# An antibody Fv against a DUF7296 protein, substitution by substitution

The starting design is an antibody Fv that sits against a DUF7296 domain-containing protein, using both VH and VL to grip a surface made mostly of loops.

Target: MYFTFYQSNPGGFTIVNDSVCDVVIIETDTADQANKKAEEIGIYFDGCSTGNDCPCCGDRWDAQYSDDKGTEEPELYGVPVYEVKSGLFRSQAYIYHLDGTKEVVNFRDN

Starting design: VH: QVQLQQSGPELVKPGASVKISCKASGYDFTKYAISWVKQRPGEGPEWIGRIDPGDGSSSSTGKFKDKATLTADKSSNTAYIHLSSLTSEDSAVYFCARIRSSGTLDYWGQGTTLTVSS VL: DIQMTQSPASLSASVGEAVTITCRLSENIEPEIAWYQQKQGKSPQLLVYRIVKLGEGVPSRFSGSGSGTQFSLKINSLQPEDFGTYYCQHSYDGLFTFGGGTKLEIK

Predicted complex (target, then binder):
């Protein structure tokens, strides 16, 4: 199952590097496994509580709720990522597949 | 378990002031902002503003800037809304709610009914 | 000023039916849409956040969707406990705005 992590922009910016971008999608069996994998990748939760994020702006990342069932394919706001034709604020997604491969999907305004 | 416990119902006269409390438990109070929301009978919720308990900063909509003052007391884990110059238009249920990332209100207090009658 | 228009204002449906509630924004913005359910005399409860994600403990018969200026909450196979009032909520630039609500009644 796929679990989508959306990055908020506390402080007016998002973190983009080889490991994370504004949308990170992780394939695991459960939401809890997805959260663990996310932290291994460089996603951090509870940023306000740990001092990584300002309380005024909120957390950069949300953990998946433990009862979140995910989706059968990677999605951006309910649309399969391979079918997204334009993402207003989303230029790409990183997909971490169960087999250990990382895929980059670029969205284009056509 | 996150809980927001609000003070009890208030019955006040026009022109008076009132202070409604919202006591937080089950999380670090200083790390999440608290929203205040007004709901009149038969109407939808109306956002008043937020208080950041970490640094005490607050903001509210222009409609409420002269009506409501939002504060927090870190030592008691309690947020407050102070409503001044009360009229019958201020009669409503007032909720506190915790702001999570993405602008989501994930935990709500039980509500405090304010009745302003002459 | 970003206005939210929620429709319909009221809706009657039978147990087992599917219903859709719509929320429209006056502008195309970043999609920070949430949906709440409110039972009479109670506080609102989170159903959906980030347009599509279910809140904790929310049954899978609820689903959110939308993009641009139009967003929807769908309830499949209505249950008796689903009647109440539903609100959409948008947050943008630090401001929170609620829709006018949809009262869902059992036929």

Numbering is sequential along each chain, and residues without a VH or VL label belong to the target. VH lies against Cys48, Ser49 and Asp59, while VL covers Tyr6, Tyr65, Tyr77 and Phe89. VH Arg100 and VL Arg50 both form salt bridges with Asp62.

Nothing here is measured: the structures are predictions, and every effect comes from comparing modelled interfaces. Each mutant is built on and judged against the best design so far, called the template.

## Along CDR-L2

The first mutant changes VL Val52 to Trp and VL Lys53 to Gly. The valine rests on Tyr77, while the lysine touches Tyr6, hydrogen bonds to Gln64 and pairs with Asp68. The mutant is predicted to bind more weakly. The tryptophan spreads over Thr4, Leu76, Tyr77 and Gly78, but the glycine holds nothing, so the added surface may not repay the lost polar bonds.

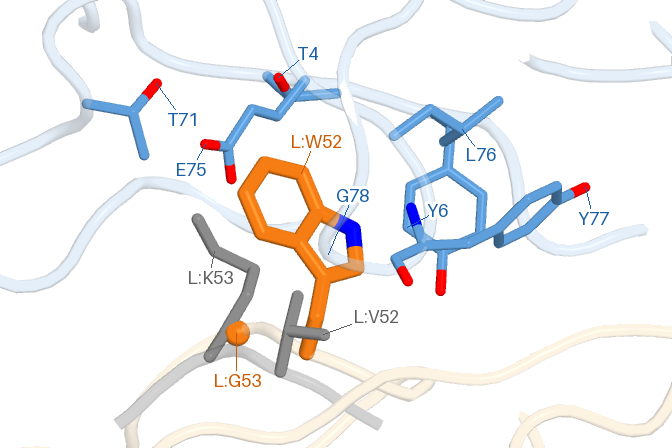
VL Val52 to Trp and VL Lys53 to Gly near Thr4, Tyr6 and Tyr77, with old side chains gray, new ones orange and target residues blue. In every panel, a dashed line is a polar contact in that particular model; the text goes by what most predictions agree on, which may be fewer bonds.

Next, VL Val52 to Pro accompanies VL Lys53 to Gly, replacing the same partners of Tyr77 and Asp68. Computed binding goes down. The proline trades Tyr77 for Thr4, and the glycine again lacks a partner. Losing the lysine is a plausible shared cause, though neither mutant isolates it.

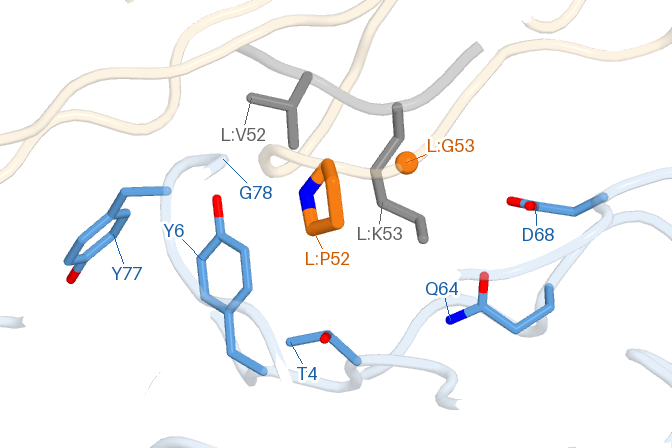
VL Val52 to Pro and VL Lys53 to Gly, with Thr4, Gln64, Asp68 and Tyr77.

VL Leu54 to Arg alters a residue that only grazes Tyr65. Computed binding holds steady, and the template stays. The arginine is just as peripheral, apparently finding no use for its charge.

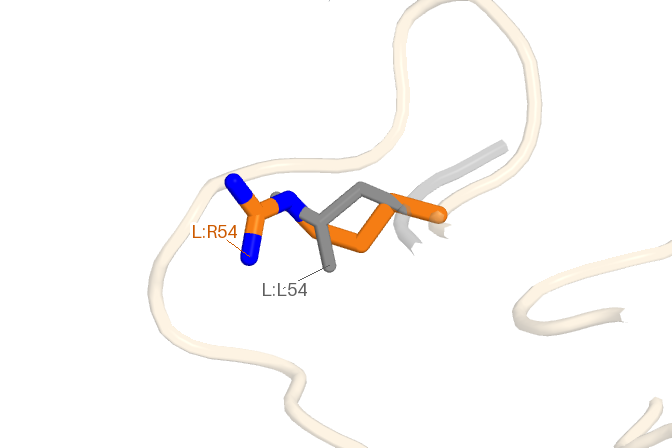
VL Leu54 to Arg, with no target residue close enough to draw.

VL Glu56 to Asp shortens an acidic side chain lying against Tyr65. The mutant is predicted to bind about as tightly and is set aside. Aspartate still reaches the ring, and its closeness to the like-charged Asp67 carries no evident cost.

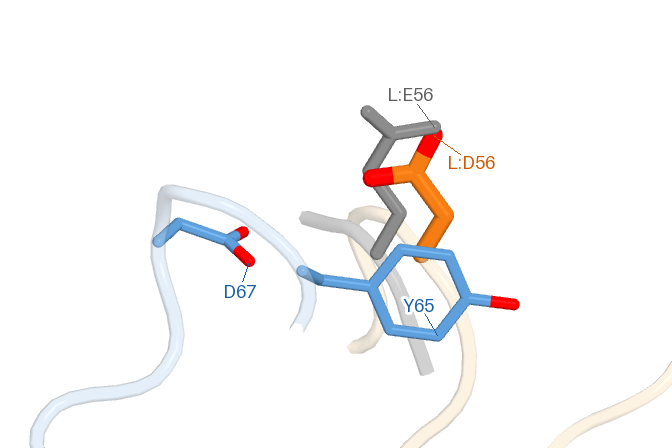
VL Glu56 to Asp beside Tyr65 and Asp67.

## VH around Cys48 and Asp62

One mutant combines VH Lys31 to Tyr with VH Ser102 to Leu. The lysine leans on Cys48 and Ser49, and the serine skims Ser8 and Asp62. Computed binding is essentially unchanged, so neither is kept. The tyrosine inherits the lysine's partners and the leucine only brushes Ser8, Asn9 and Cys57, suggesting that the extra bulk buries little.

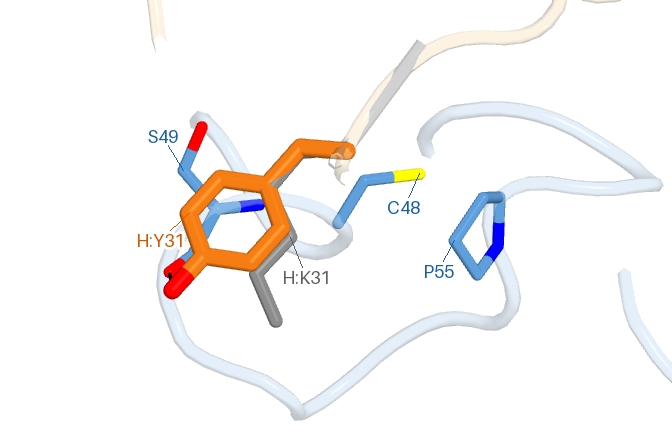
VH Lys31 to Tyr, with Cys48, Ser49 and Pro55.

VH Ser102 to Pro replaces that lightly engaged serine alone. Computed binding stays level, as does the template. The proline settles against Ser8, Cys57 and Gly58, and new hydrogen bonds appear nearby, but VH Ser101 stops packing against Asp59. The gains and losses may cancel.

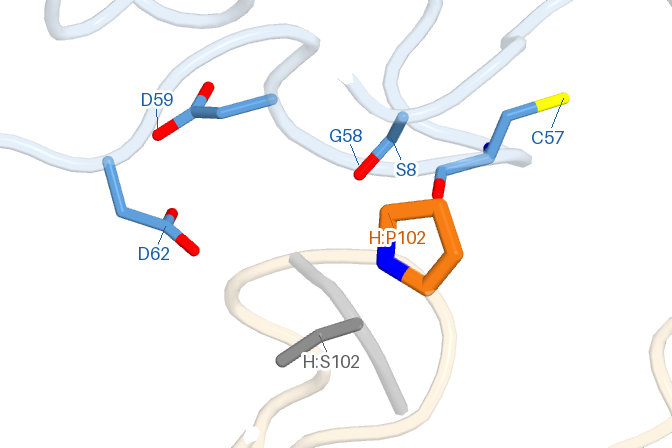
VH Ser102 to Pro among Ser8, Cys57, Gly58 and Asp59.

## The edges of CDR-L1 and CDR-H3

VL Ile29 to Asp puts a charge at a position that just brushes Phe89. This mutant is predicted to bind more tightly and becomes the template. The aspartate is equally marginal, and although VH Arg100 now rests on Tyr65, the contacts offer no clear explanation.

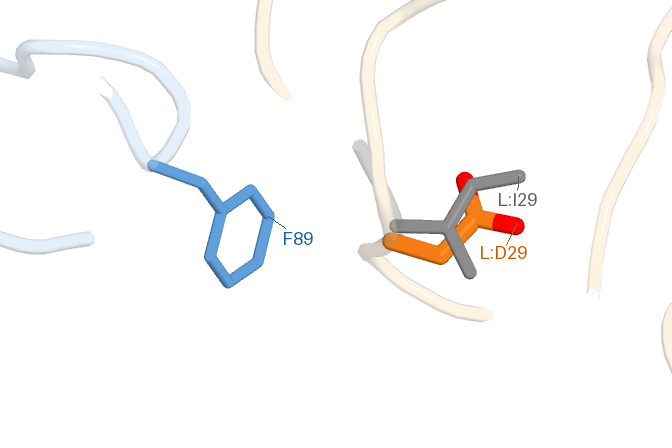
VL Ile29 to Asp near Phe89.

VH Thr104 to Ile changes a residue with no lasting hold on the target. Computed binding goes up sharply, and the substitution is carried forward. The isoleucine only grazes Asp62, but VH Tyr32 gains packing on Cys48 and Asp59 and a hydrogen bond to Ser49, while VH Arg100 gives up packing on Asp62 and Tyr65. The benefit is probably indirect, perhaps from better seating of the VH loops.

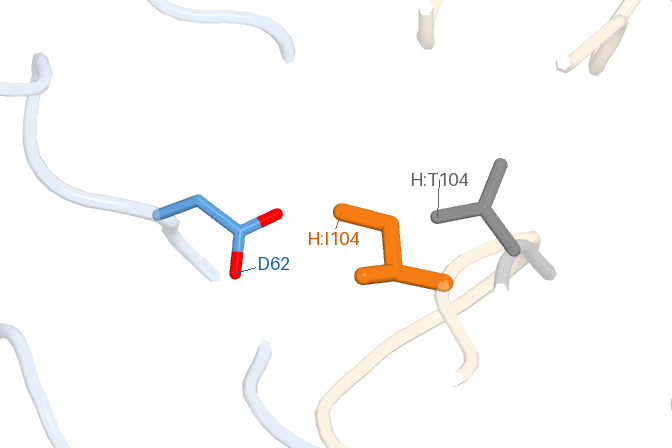
VH Thr104 to Ile near Asp62.

VL Pro31 to Gln and VL Ile51 to Leu arrive together. Both old residues touch Tyr77, and the proline also meets Leu88. The pair is predicted to bind more tightly, so both enter the template. The new side chains keep those partners, and VL Glu32 gains a hydrogen bond to Tyr77. The fit around that ring may improve, but neither substitution can be credited alone.

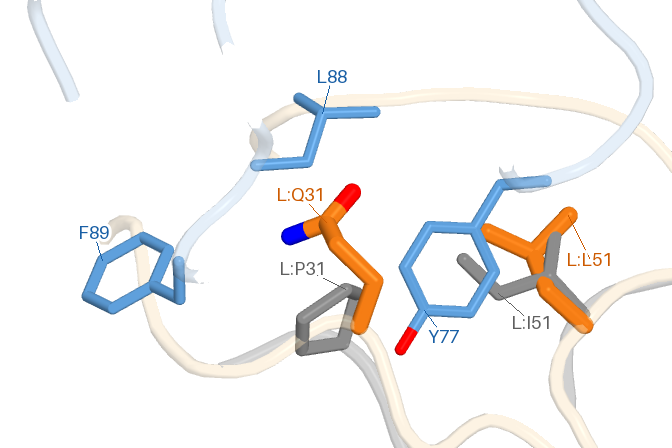
VL Pro31 to Gln and VL Ile51 to Leu, with Tyr77, Leu88 and Phe89.

VL Asp29 to Leu revisits the fringe of Phe89. Computed binding hardly moves, and aspartate stays. Leucine makes the same glancing contact, while VH Asp52 picks up Cys56. Since leucine does as well, the earlier gain is unlikely to come from negative charge.

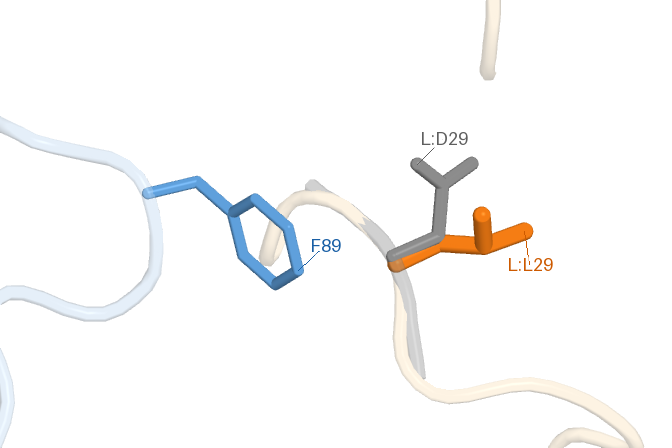
VL Asp29 to Leu near Phe89.

## Hydrogen bonds from CDR-H1 and CDR-L1

VH Tyr32 to Phe is paired with VL Glu32 to Leu. The tyrosine lies on Cys48 and Asp59 and hydrogen bonds to Ser49 and Asp59, while the glutamate bonds to Tyr77 and forms a salt bridge with Arg90. The mutant is predicted to bind far more weakly. The phenylalanine merely skims Ser49, and the leucine loses touch with the target. Stripping polar groups from both sites probably explains the drop, though their shares are unknown.

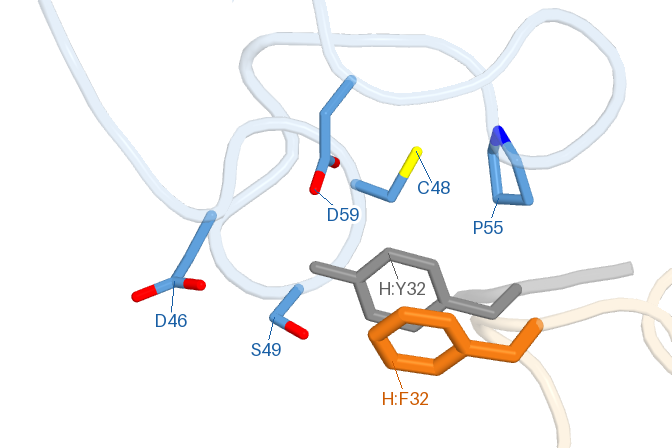
VH Tyr32 to Phe, with Cys48, Ser49 and Asp59.

VH Ala33 to Phe enlarges a residue that touches Cys56 and makes a backbone-to-backbone hydrogen bond with Pro55. Computed binding goes down steeply. The ring contacts both residues, but the hydrogen bond disappears, as does the contact of VL Asn28 with Phe89. A bulky side chain likely holds the backbones apart.

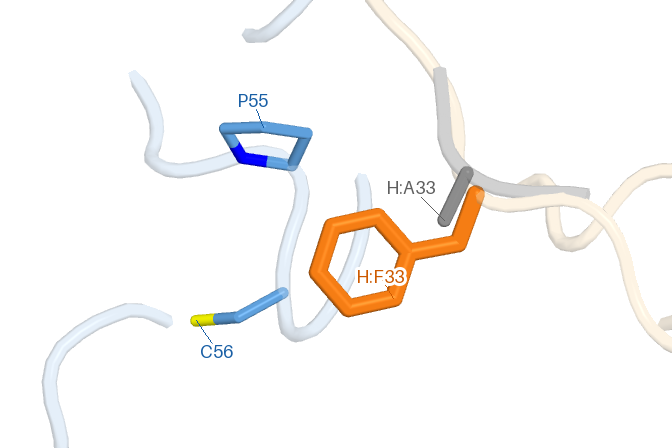
VH Ala33 to Phe against Pro55 and Cys56.

## VL and the target's aromatic rings

VL Val52 to Phe replaces the valine on Tyr77, this time leaving VL Lys53 intact. The result is predicted to bind much more weakly. The ring lands on Tyr6 and Gly78 instead, VL Gln31 loses Tyr77 and Leu88, and the VH Ala33 backbone bond breaks. Bulk here may shift the whole Fv, so the earlier tryptophan could also have been a liability.

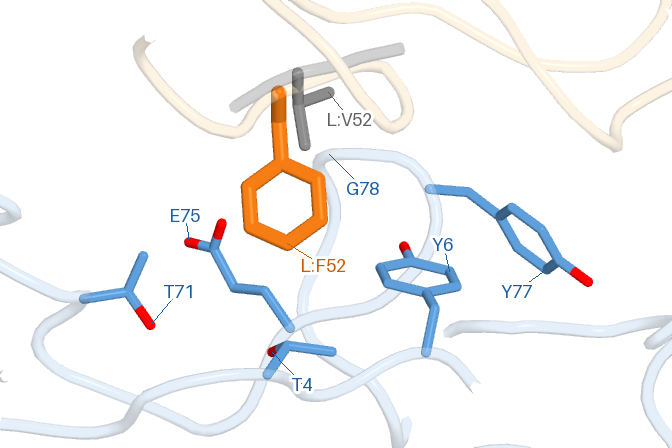
VL Val52 to Phe among Tyr6, Tyr77 and Gly78.

Another mutant joins VL Glu30 to Tyr with VL Gly94 to Leu. The glutamate rests on Phe89, and the glycine has no stable partner. Computed binding goes down. The tyrosine keeps Phe89 and the leucine reaches Cys57, but VL Asn28 leaves Phe89, VL Gln31 leaves Tyr77, and the VH Ala33 backbone bond goes. Either larger side chain could be disturbing the fit.

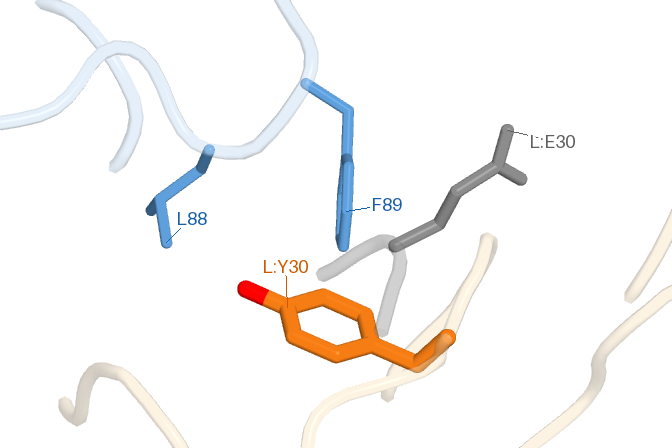
VL Glu30 to Tyr, with Leu88 and Phe89.

VL Glu56 to Val swaps the acid on Tyr65 for a branched hydrophobe. This one is predicted to bind more weakly. Valine still touches the ring, so the contacts do not explain the loss. Given that aspartate is tolerated, the site may prefer a polar or acidic group.

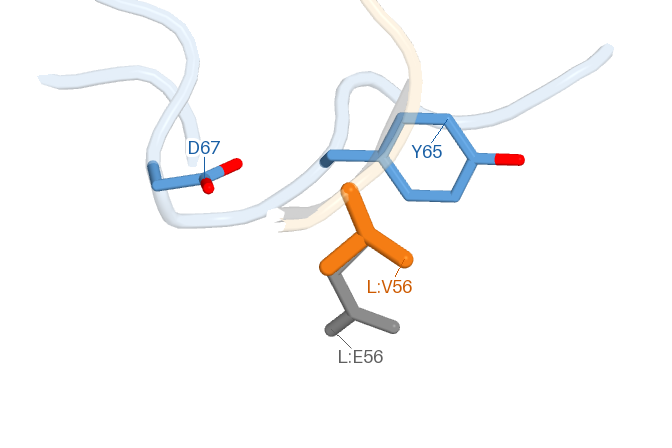
VL Glu56 to Val beside Tyr65 and Asp67.

## Around Asp62 and Tyr77

VH Thr30 to Met comes with VH Arg100 to Tyr. The threonine grazes Pro55, while the arginine pairs with Asp62 and hydrogen bonds to Tyr65 and, backbone to backbone, Asp59. Computed binding goes down sharply. The methionine stays marginal, the tyrosine only skims the acidic patch, and VH Tyr32 and VH Ala33 lose bonds too. Removing the arginine is the likelier cause, though it is not tested alone.

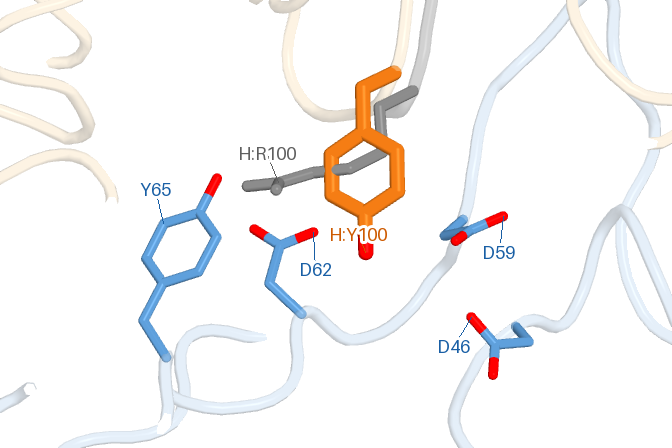
VH Arg100 to Tyr, with Asp46, Asp59, Asp62 and Tyr65.

VL Leu51 to Ala trims a side chain packed against Tyr77. The mutant is predicted to bind far more weakly. Alanine scarcely reaches the ring, and the neighbouring loop loses contacts with Leu88 and Phe89. A leucine or isoleucine seems necessary to fill this space.

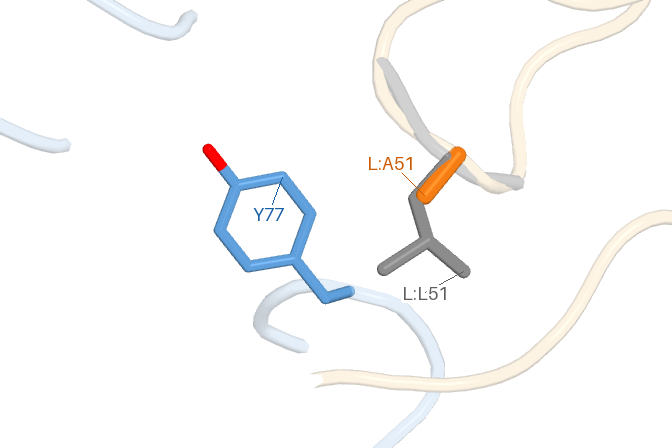
VL Leu51 to Ala beside Tyr77.

VH Asp52 to Trp is combined with VH Arg100 to Lys. The aspartate brushes Pro55 and Cys56, and the arginine links Asp59, Asp62 and Tyr65. Computed binding goes down a long way. Lysine keeps only the Asp62 salt bridge, tryptophan just grazes Pro55, and VH Ala33 and VH Arg50 lose their bonds to the backbone of Pro55 and Cys56. Charge alone may not replace arginine's hydrogen bonding, but crowding by the tryptophan could also be responsible.

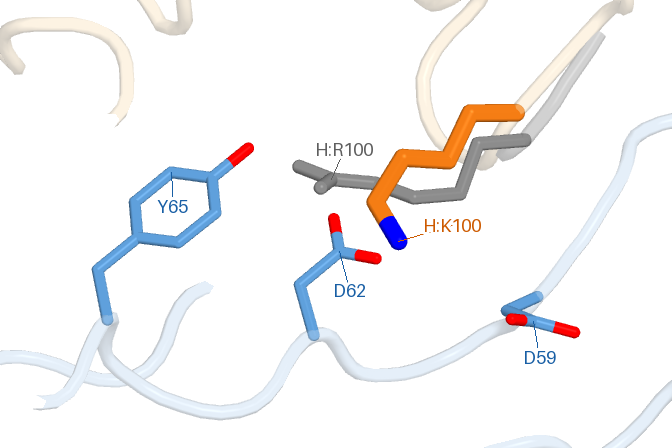
VH Arg100 to Lys, with Asp59, Asp62 and Tyr65.

## The whole interface

The best design carries VH Thr104 to Ile, VL Ile29 to Asp, VL Pro31 to Gln and VL Ile51 to Leu. It is predicted, with a confidently modelled interface, to bind far more tightly than the start.

Final design: VH: QVQLQQSGPELVKPGASVKISCKASGYDFTKYAISWVKQRPGEGPEWIGRIDPGDGSSSSTGKFKDKATLTADKSSNTAYIHLSSLTSEDSAVYFCARIRSSGILDYWGQGTTLTVSS VL: DIQMTQSPASLSASVGEAVTITCRLSENDEQEIAWYQQKQGKSPQLLVYRLVKLGEGVPSRFSGSGSGTQFSLKINSLQPEDFGTYYCQHSYDGLFTFGGGTKLEIK

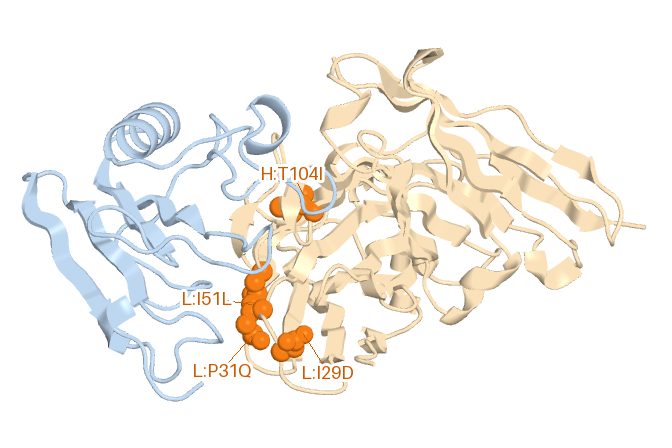
The final complex, with the target pale blue, the binder pale orange and side chains that differ from the start as orange spheres.

The predictions favor a polar network on the target's acidic loop, with VH Arg100 and VL Arg50 at Asp62, VH Tyr32 bonding to Ser49 and Asp59, and VL Lys53 at Gln64 and Asp68. Around Tyr77, they favor closely fitted aliphatic residues, leucine at VL 51 and valine at VL 52, with VL Glu32 bridging to Arg90. They also favor a small residue at VH 33, an acid at VL 56, and isoleucine over threonine at VH 104, despite its minimal contact.

The things to avoid, in these models, are aromatic bulk at VH 33 or VL 52, a gap at VL 51, and combinations that strip out the polar anchors. Extra contact at one spot is a poor trade when it unseats the rest of the interface.